Scientist: The target is a polymerase nucleotidyl transferase domain-containing protein from Mesotoga, possibly just one domain: MADNDLNLLLDQIVQLASPIRVLLFGSRARGEGSVTSDYDLLVIVKDGEGRRSTAQMLYREIKGVKTPFDIIVATESDIADYADNPFMVFKSALKEGSIIWDGQ

The starting nanobody, numbered sequentially like the target, is: QVQLQESGGGLVQAGGSLRLSCAASGSLFILQTMGWYRQAPGKQRELLASIDGFGDTDYADSVKDRFTISRDNAKNTVYLQINSLKPEDTAVYYCNSILKRYGGREDNYWGQGTQVTVSS

Here is the predicted structure of the unmutated complex.
């Protein structure tokens, strides 16, 4: 599937953050999005990476992506602890999202 | 890569119970939809129950009154409690994991199976 903006976004996320997984969620993952819909991404990183600092760095350093995007950064421990914190913002990403990149 | 290891099978009398366990390797167990299947000799493998990372379950009609699927995300383990066992429940029981990929693809991972034999 040739989505040049998504590929450009994903390539930069991988280079900058070295994630374990990236999930696409939201309307685009459900097949409901338009060409103007935002990309909604959950970027899962190793423990020890700062969530806020990683997100700030990604928003600062990603260039040339014309489509608006929203990034949530979570660590492996954030994901593992989810059952004890039902108010975490990444529930929809985990339940509805699809893996678009795997760092294996 | 997800690796799955079943345990808890064995020989049991009709009317008895067993609890099967399946340990999953790797991180991000919550993304895995877990399932239990069985295959008797000469039969097709059949889905018995599934559970997603948030605890939502689905059961085959043939077993919903006797079998219970559960998961412990802290232990990366899924369970199948099988009660009121009958000789026709004799089969190899398989653990399955599904990861959803972008583009509508699914990765499926299977364990080696554990034998359940129900004697009359």
């Amino acid at each position: 599937m040739a989505d040049n903006d998504l590929n450009l976004l994903l390539d930069q996320i991988v280079q900058l953050a070295s994630p374990i997984r990236v999930l696409l969620f939201g309307s685009r993952a459900r097949g409901e999005g338009s060409v103007t819909s935002d990309y909604d991404l959950l970027v899962i990183v190793k423990d020890g990476e700062g969530r806020r600092s990683t997100a700030q760095m990604l928003y600062r350093e990603i260039k040339g992506v014309k489509t608006p995007f929203d990034i949530i950064v979570a660590t492996e421990s954030d994901i593992a602890d989810y059952a004890d914190n039902p108010f975490m913002v990444f529930k929809s990403a985990l339940k509805e999202g699809s893996i678009i990149w795997d760092g294996q | 890569q997800v690796q799955l290891q079943e345990s808890g099978g064995g020989l049991v009398q009709a009317g008895g119970s067993l609890r099967l366990s399946c340990a999953a390797s790797g991180s991000l167990f919550i993304l895995q939809t877990m399932g239990w299947y069985r295959q008797a000799p000469g039969k097709q493998r059949e889905l018995l129950a599934s559970i997603d990372g948030f605890g939502d379950t689905d059961y085959a009609d043939s077993v919903k009154d006797r079998f219970t699927i559960s998961r412990d995300n802290a232990k990366n383990t899924v369970y199948l409690q099988i009660n009121s066992l009958k000789p026709e429940d004799t089969a190899v029981y398989y653990c399955n994991s599904i990861l959803k990929r972008y583009g509508g693809r699914e990765d499926n991972y299977w364990g080696q199976g554990t034998q359940v034999t129900v004697s009359s």

Colleague: All structures and binding effects here are predicted, not measured.

Scientist: The first mutant combines I30Y and K100R. What do the original residues touch?

Colleague: Binder I30, in CDR1, rests against target Y82 and L94. K100, in CDR3, hydrogen-bonds to target E96's backbone and pairs backbones with target I99. The mutant ties in silico, so the parent stays. Y30 shifts to target I79, while R100 keeps the pairing and bonds to the backbone of target L94, K95 and G97. Binder L28 loses target I44.

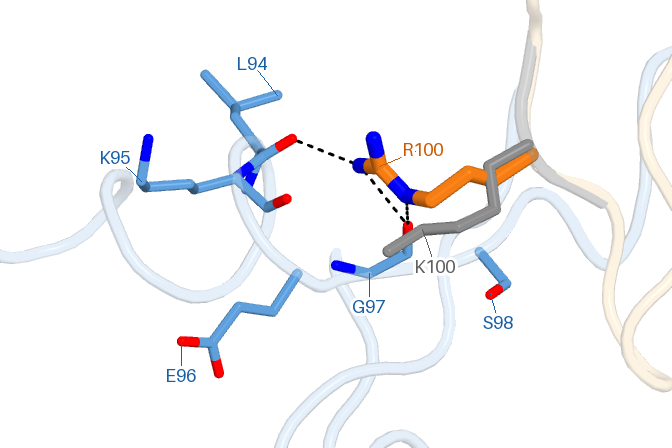
K100R near target L94 to S98, with the old side chain gray, the new one orange and target residues blue. Throughout, dashed lines are the polar contacts of just the one model drawn; only those that persist from model to model count as bonds in the text.

Scientist: What about Y102F in CDR3?

Colleague: Binder Y102 lies against target L6, L24 and I100 and pairs backbones with target I99. This mutant underperforms in silico. Only a hydroxyl is removed, but no reliable pose emerges to explain the loss.

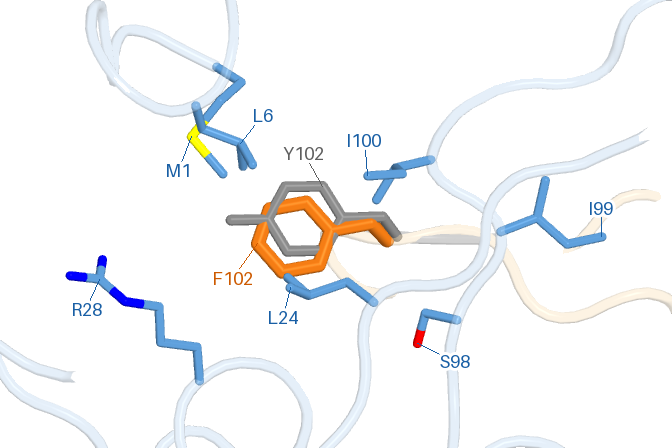
Y102F beside target L6, L24 and I100.

Scientist: And K100R alone, replacing the lysine that bonds to target E96?

Colleague: It outperforms in silico and becomes the parent. Arginine again reaches target L94, K95 and G97. Its guanidinium offers several hydrogen-bond donors, which probably suit the backbone carbonyls where that helix ends. By inference, I30Y cancels this gain in the first mutant.

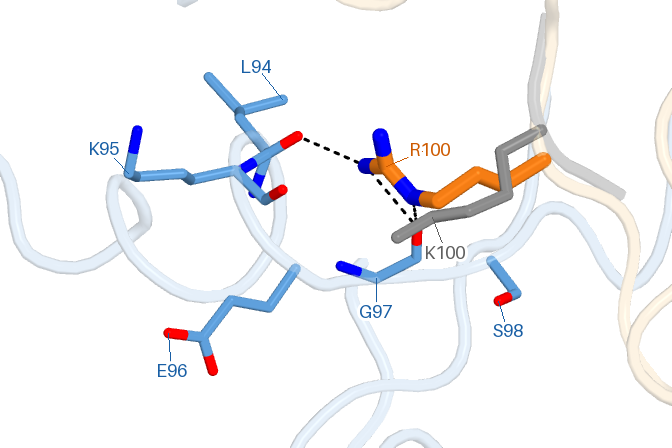
K100R beside target L94, K95, E96 and G97.

Scientist: Next, Q32H in CDR1 with G103P in CDR3?

Colleague: Neither original residue touches the target consistently. The pair outperforms the parent in silico, and both carry forward. The new residues also make no lasting contact, though binder R100 now meets target S98. Proline might stiffen the loop, but neither edit can be credited separately.

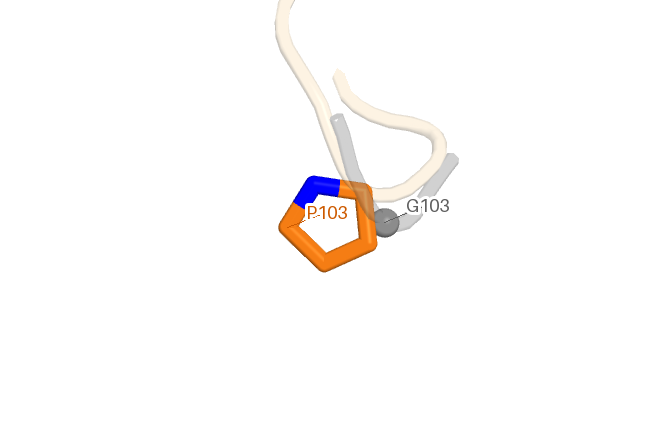
G103P, with no target residue close enough to draw.

Scientist: How does I30Q fare, given isoleucine's contacts with target Y82 and L94?

Colleague: In silico, it underperforms. Glutamine touches target I79 and Y82 but not L94. A polar amide is probably a poor fit for this hydrophobic patch.

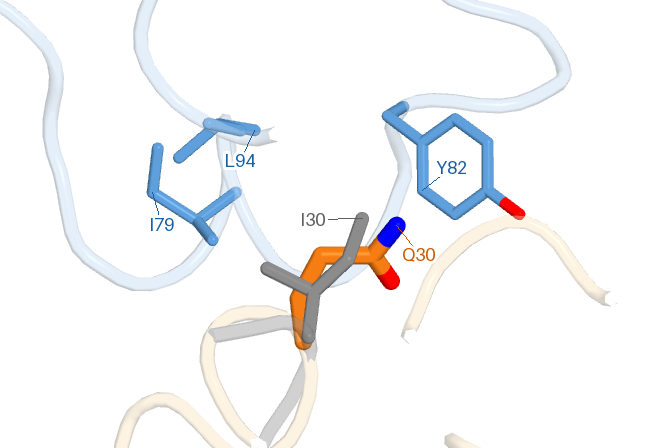
I30Q among target I79, Y82 and L94.

Scientist: Y102V replaces the ring lying against target L6, L24 and I100. What happens?

Colleague: The mutant underperforms badly in silico and has no dependable pose. Valine may be too short to cover that surface.

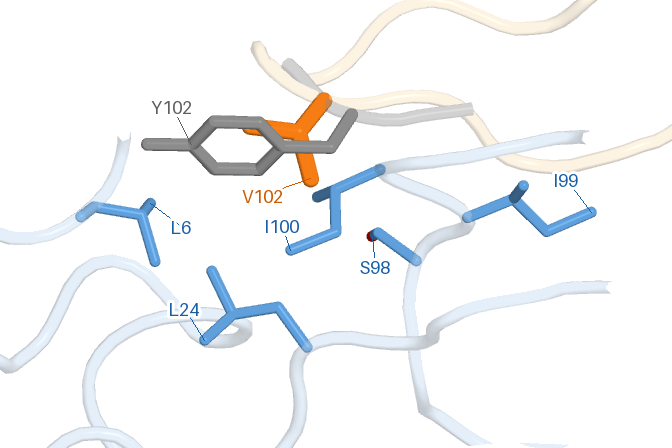
Y102V near target L6, L24 and I100.

Scientist: And I30A, trimming the side chain that meets target Y82 and L94?

Colleague: That underperforms the parent in silico. Alanine touches target I79 and Y82, and binder G53 and F54 gain backbone hydrogen bonds to Y82. However, binder positions 30 and 31 both lose target L94. Every replacement so far at 30 gives up that leucine, suggesting the contact matters.

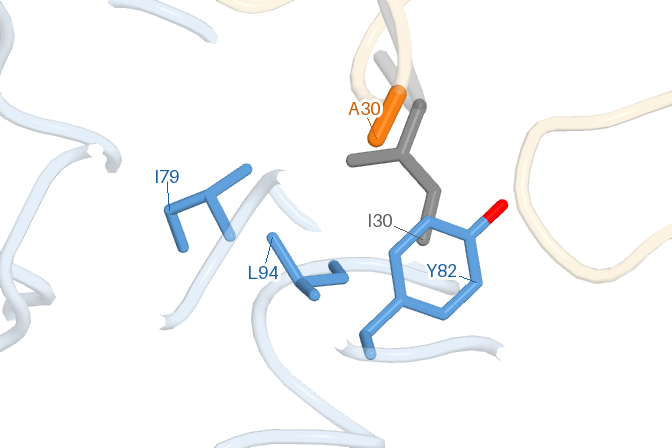
I30A among target I79, Y82 and L94.

Scientist: What about F54Y with Y102Q?

Colleague: Binder F54, in CDR2, nestles among target Y82, K91, L94 and K95, while Y102 covers target L6, L24 and I100. The mutant underperforms heavily in silico, and its placement is uncertain. Both edits add polarity at largely hydrophobic contacts, so either could be responsible.

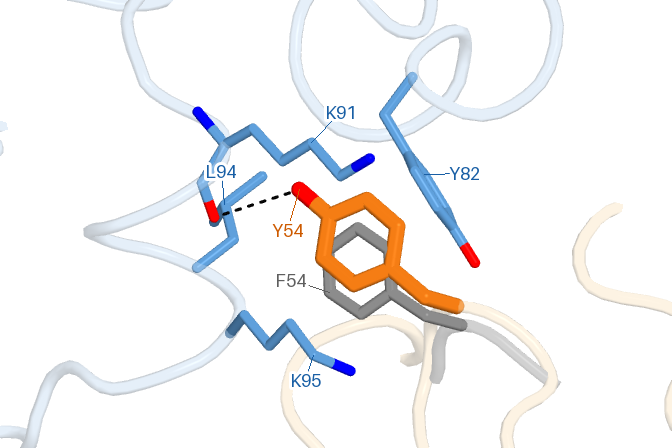
F54Y near target Y82, K91, L94 and K95.

Scientist: And L99F with Y102M?

Colleague: Binder L99, in CDR3, leans on target I99, and Y102 has those same contacts. In silico, the pair underperforms by a wide margin, without a trustworthy pose. Both replacements are hydrophobic, so shape may matter too.

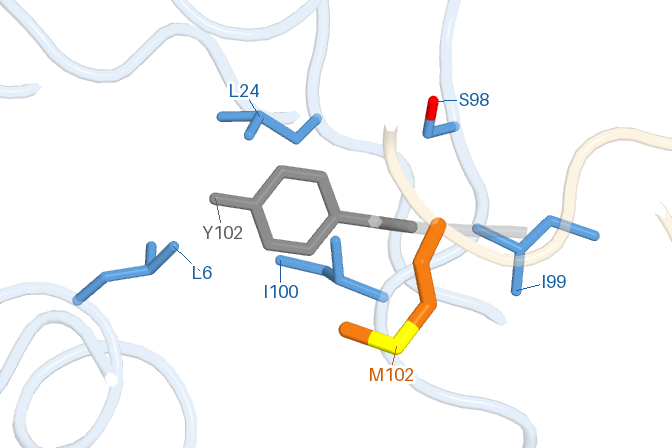
Y102M near target L6, L24 and I100.

Scientist: How about R101Y with Y102F?

Colleague: Binder R101 forms a salt bridge with target D102, and binder Y102 still covers target L6, L24 and I100. This mutant outperforms in silico and becomes the parent. Y101 lies against target I99 and hydrogen-bonds to target D102. F102 keeps target L24, I100 and the backbone pairing, though not L6. Binder I30 loses target Y82, and R100 loses its packing against target E96 and S98.

Tyrosine at 101 may help by combining a nonpolar face with a hydrogen bond. Since Y102F alone underperforms in the starting design, its effect apparently depends on the surrounding edits.

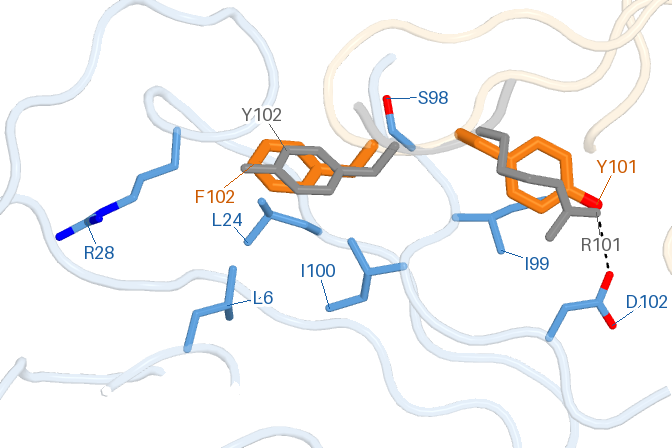
R101Y and Y102F near target L24, I99, I100 and D102.

Scientist: What do L28I and I30Y do together in CDR1?

Colleague: Binder L28 touches target R21 and I44, and I30 touches target L94. The mutant greatly underperforms in silico. I28 retains only R21, while Y30 leaves L94, hydrogen-bonds to R21 and meets target I44 and I79. Binder L31 gains target I99, and F54 gains a backbone bond to target Y82. These additions apparently cannot compensate for the rearrangement.

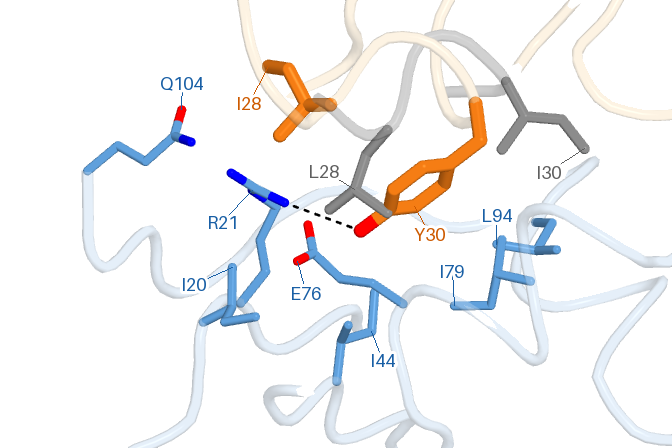
L28I and I30Y near target R21, I44, I79 and L94.

Scientist: And F54Y with R100S?

Colleague: Binder F54 now sits among target A83, K91, L94 and K95, and R100 bonds to the backbone of target L94, K95 and G97. The parent far outperforms this mutant in silico. Y54 keeps its neighbors and adds a bond to A83's backbone, but serine retains only the pairing with target I99. Binder I30 also loses L94. The missing arginine bonds are a plausible cause, though neither edit is isolated.

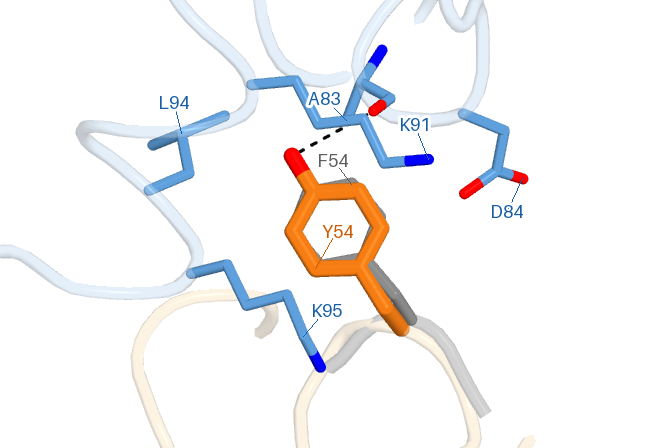
F54Y near target A83, K91, L94 and K95.

Scientist: What about D52W with Y101H?

Colleague: Binder D52, in CDR2, forms a salt bridge with target K95, while Y101 engages target I99 and D102. In silico, the mutant underperforms severely. Tryptophan makes no stable contact, histidine keeps only I99, and binder R100 loses its bond to target L94. Any of these lost polar contacts could contribute.

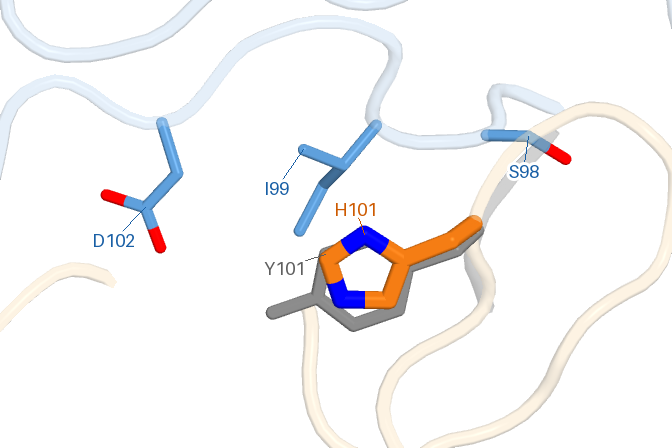
Y101H near target S98, I99 and D102.

Scientist: And R100L alone, replacing the arginine bonded to target L94, K95 and G97?

Colleague: It underperforms sharply in silico. Leucine touches target S98 and preserves the backbone pairing with target I99, but its side chain donates no hydrogen bonds. That supports a need for arginine's donors.

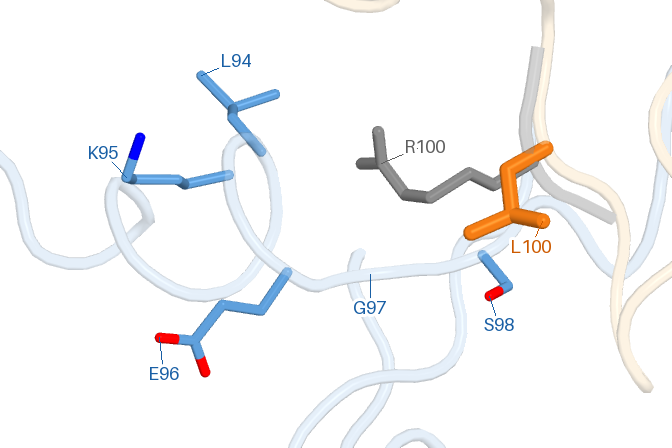
R100L beside target L94 to S98.

Scientist: How does L31K with F54A fare?

Colleague: Binder L31 meets target L23 and L94, and F54 meets target A83, K91, L94 and K95. The pair underperforms by a long way in silico, with no convincing pose. Adding a charge and removing a ring probably disrupts the hydrophobic cluster around L94.

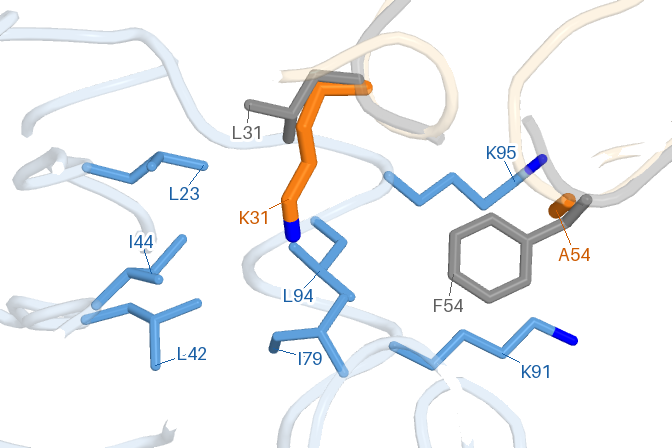
L31K and F54A, laid onto the earlier design's pose, near target L23, K91, L94 and K95.

Scientist: And L28I with R100P?

Colleague: Binder L28 contacts target R21 and I44, while R100 bonds to target L94, K95 and G97. In silico, this mutant markedly underperforms. I28 keeps both neighbors, but proline retains only a backbone bond to target I99. As with serine and leucine, losing arginine's bonds is the likelier cause.

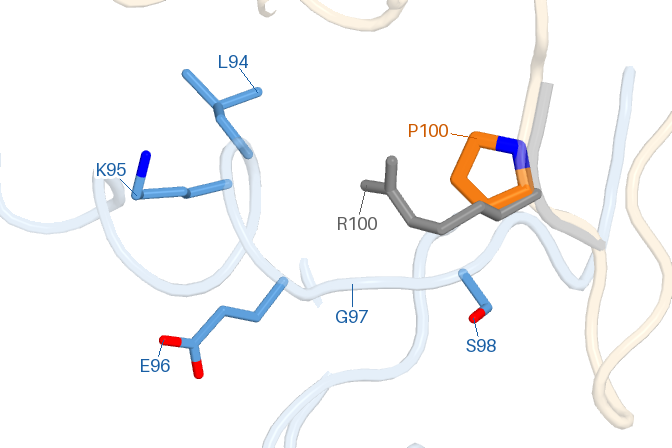
R100P beside target L94 to S98.

Scientist: What about L31P with F102L?

Colleague: Binder L31 touches target L23 and L94, and F102 covers target L24 and I100 while pairing with target I99. The mutant underperforms heavily in silico, and no pose is credible. Proline may distort CDR1, or leucine may be a poor substitute for the ring.

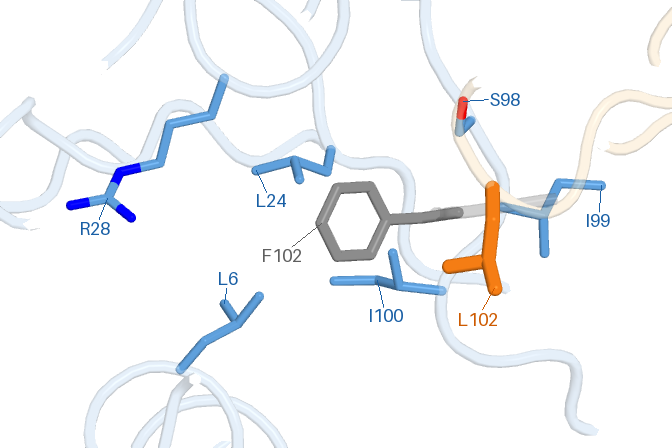
F102L near target L24, I99 and I100.

Scientist: And F54N, replacing the ring among target A83, K91, L94 and K95?

Colleague: It greatly underperforms in silico. Asparagine hydrogen-bonds to target Y82 and K91's backbone and still touches K91 and L94, but loses A83 and K95. Binder I30 gains target I79, while L31 loses L94. The new bonds apparently cannot replace the ring's broad nonpolar contact.

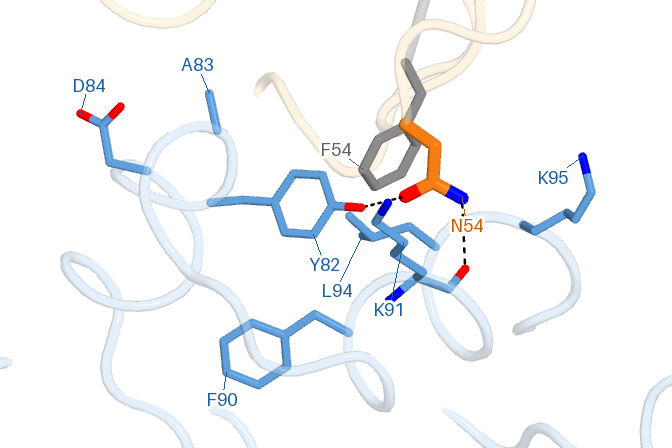
F54N near target Y82, K91, L94 and K95.

Scientist: Which design is best overall?

Colleague: The one carrying Q32H, K100R, R101Y, Y102F and G103P. It far outperforms the start in silico, with moderate confidence in its predicted interface: QVQLQESGGGLVQAGGSLRLSCAASGSLFILHTMGWYRQAPGKQRELLASIDGFGDTDYADSVKDRFTISRDNAKNTVYLQINSLKPEDTAVYYCNSILRYFPGREDNYWGQGTQVTVSS

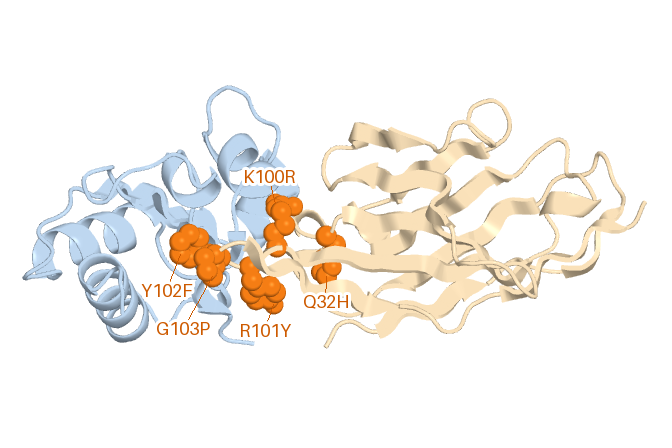
The final complex, target pale blue and binder pale orange, with side chains that differ from the start as orange spheres.

Scientist: So what does this target want from a binder?

Colleague: The predictions favor hydrophobic side chains around target L94, namely binder I30, L31 and F54, with L28 against target R21 and I44. Binder D52 and D56 supply acidic partners for target K95.

In CDR3, they favor backbone pairing with target I99, supported by binder L99, and arginine at 100 to bond to the end of the target's helix. Tyrosine at 101, reaching target D102, works together with phenylalanine at 102, covering target L24 and I100. The H32 and P103 pair helps without lasting contacts.

The predictions argue against replacing R100, putting nonaromatic residues at binder 102, or trading hydrophobic contact around target L94 for extra hydrogen bonds.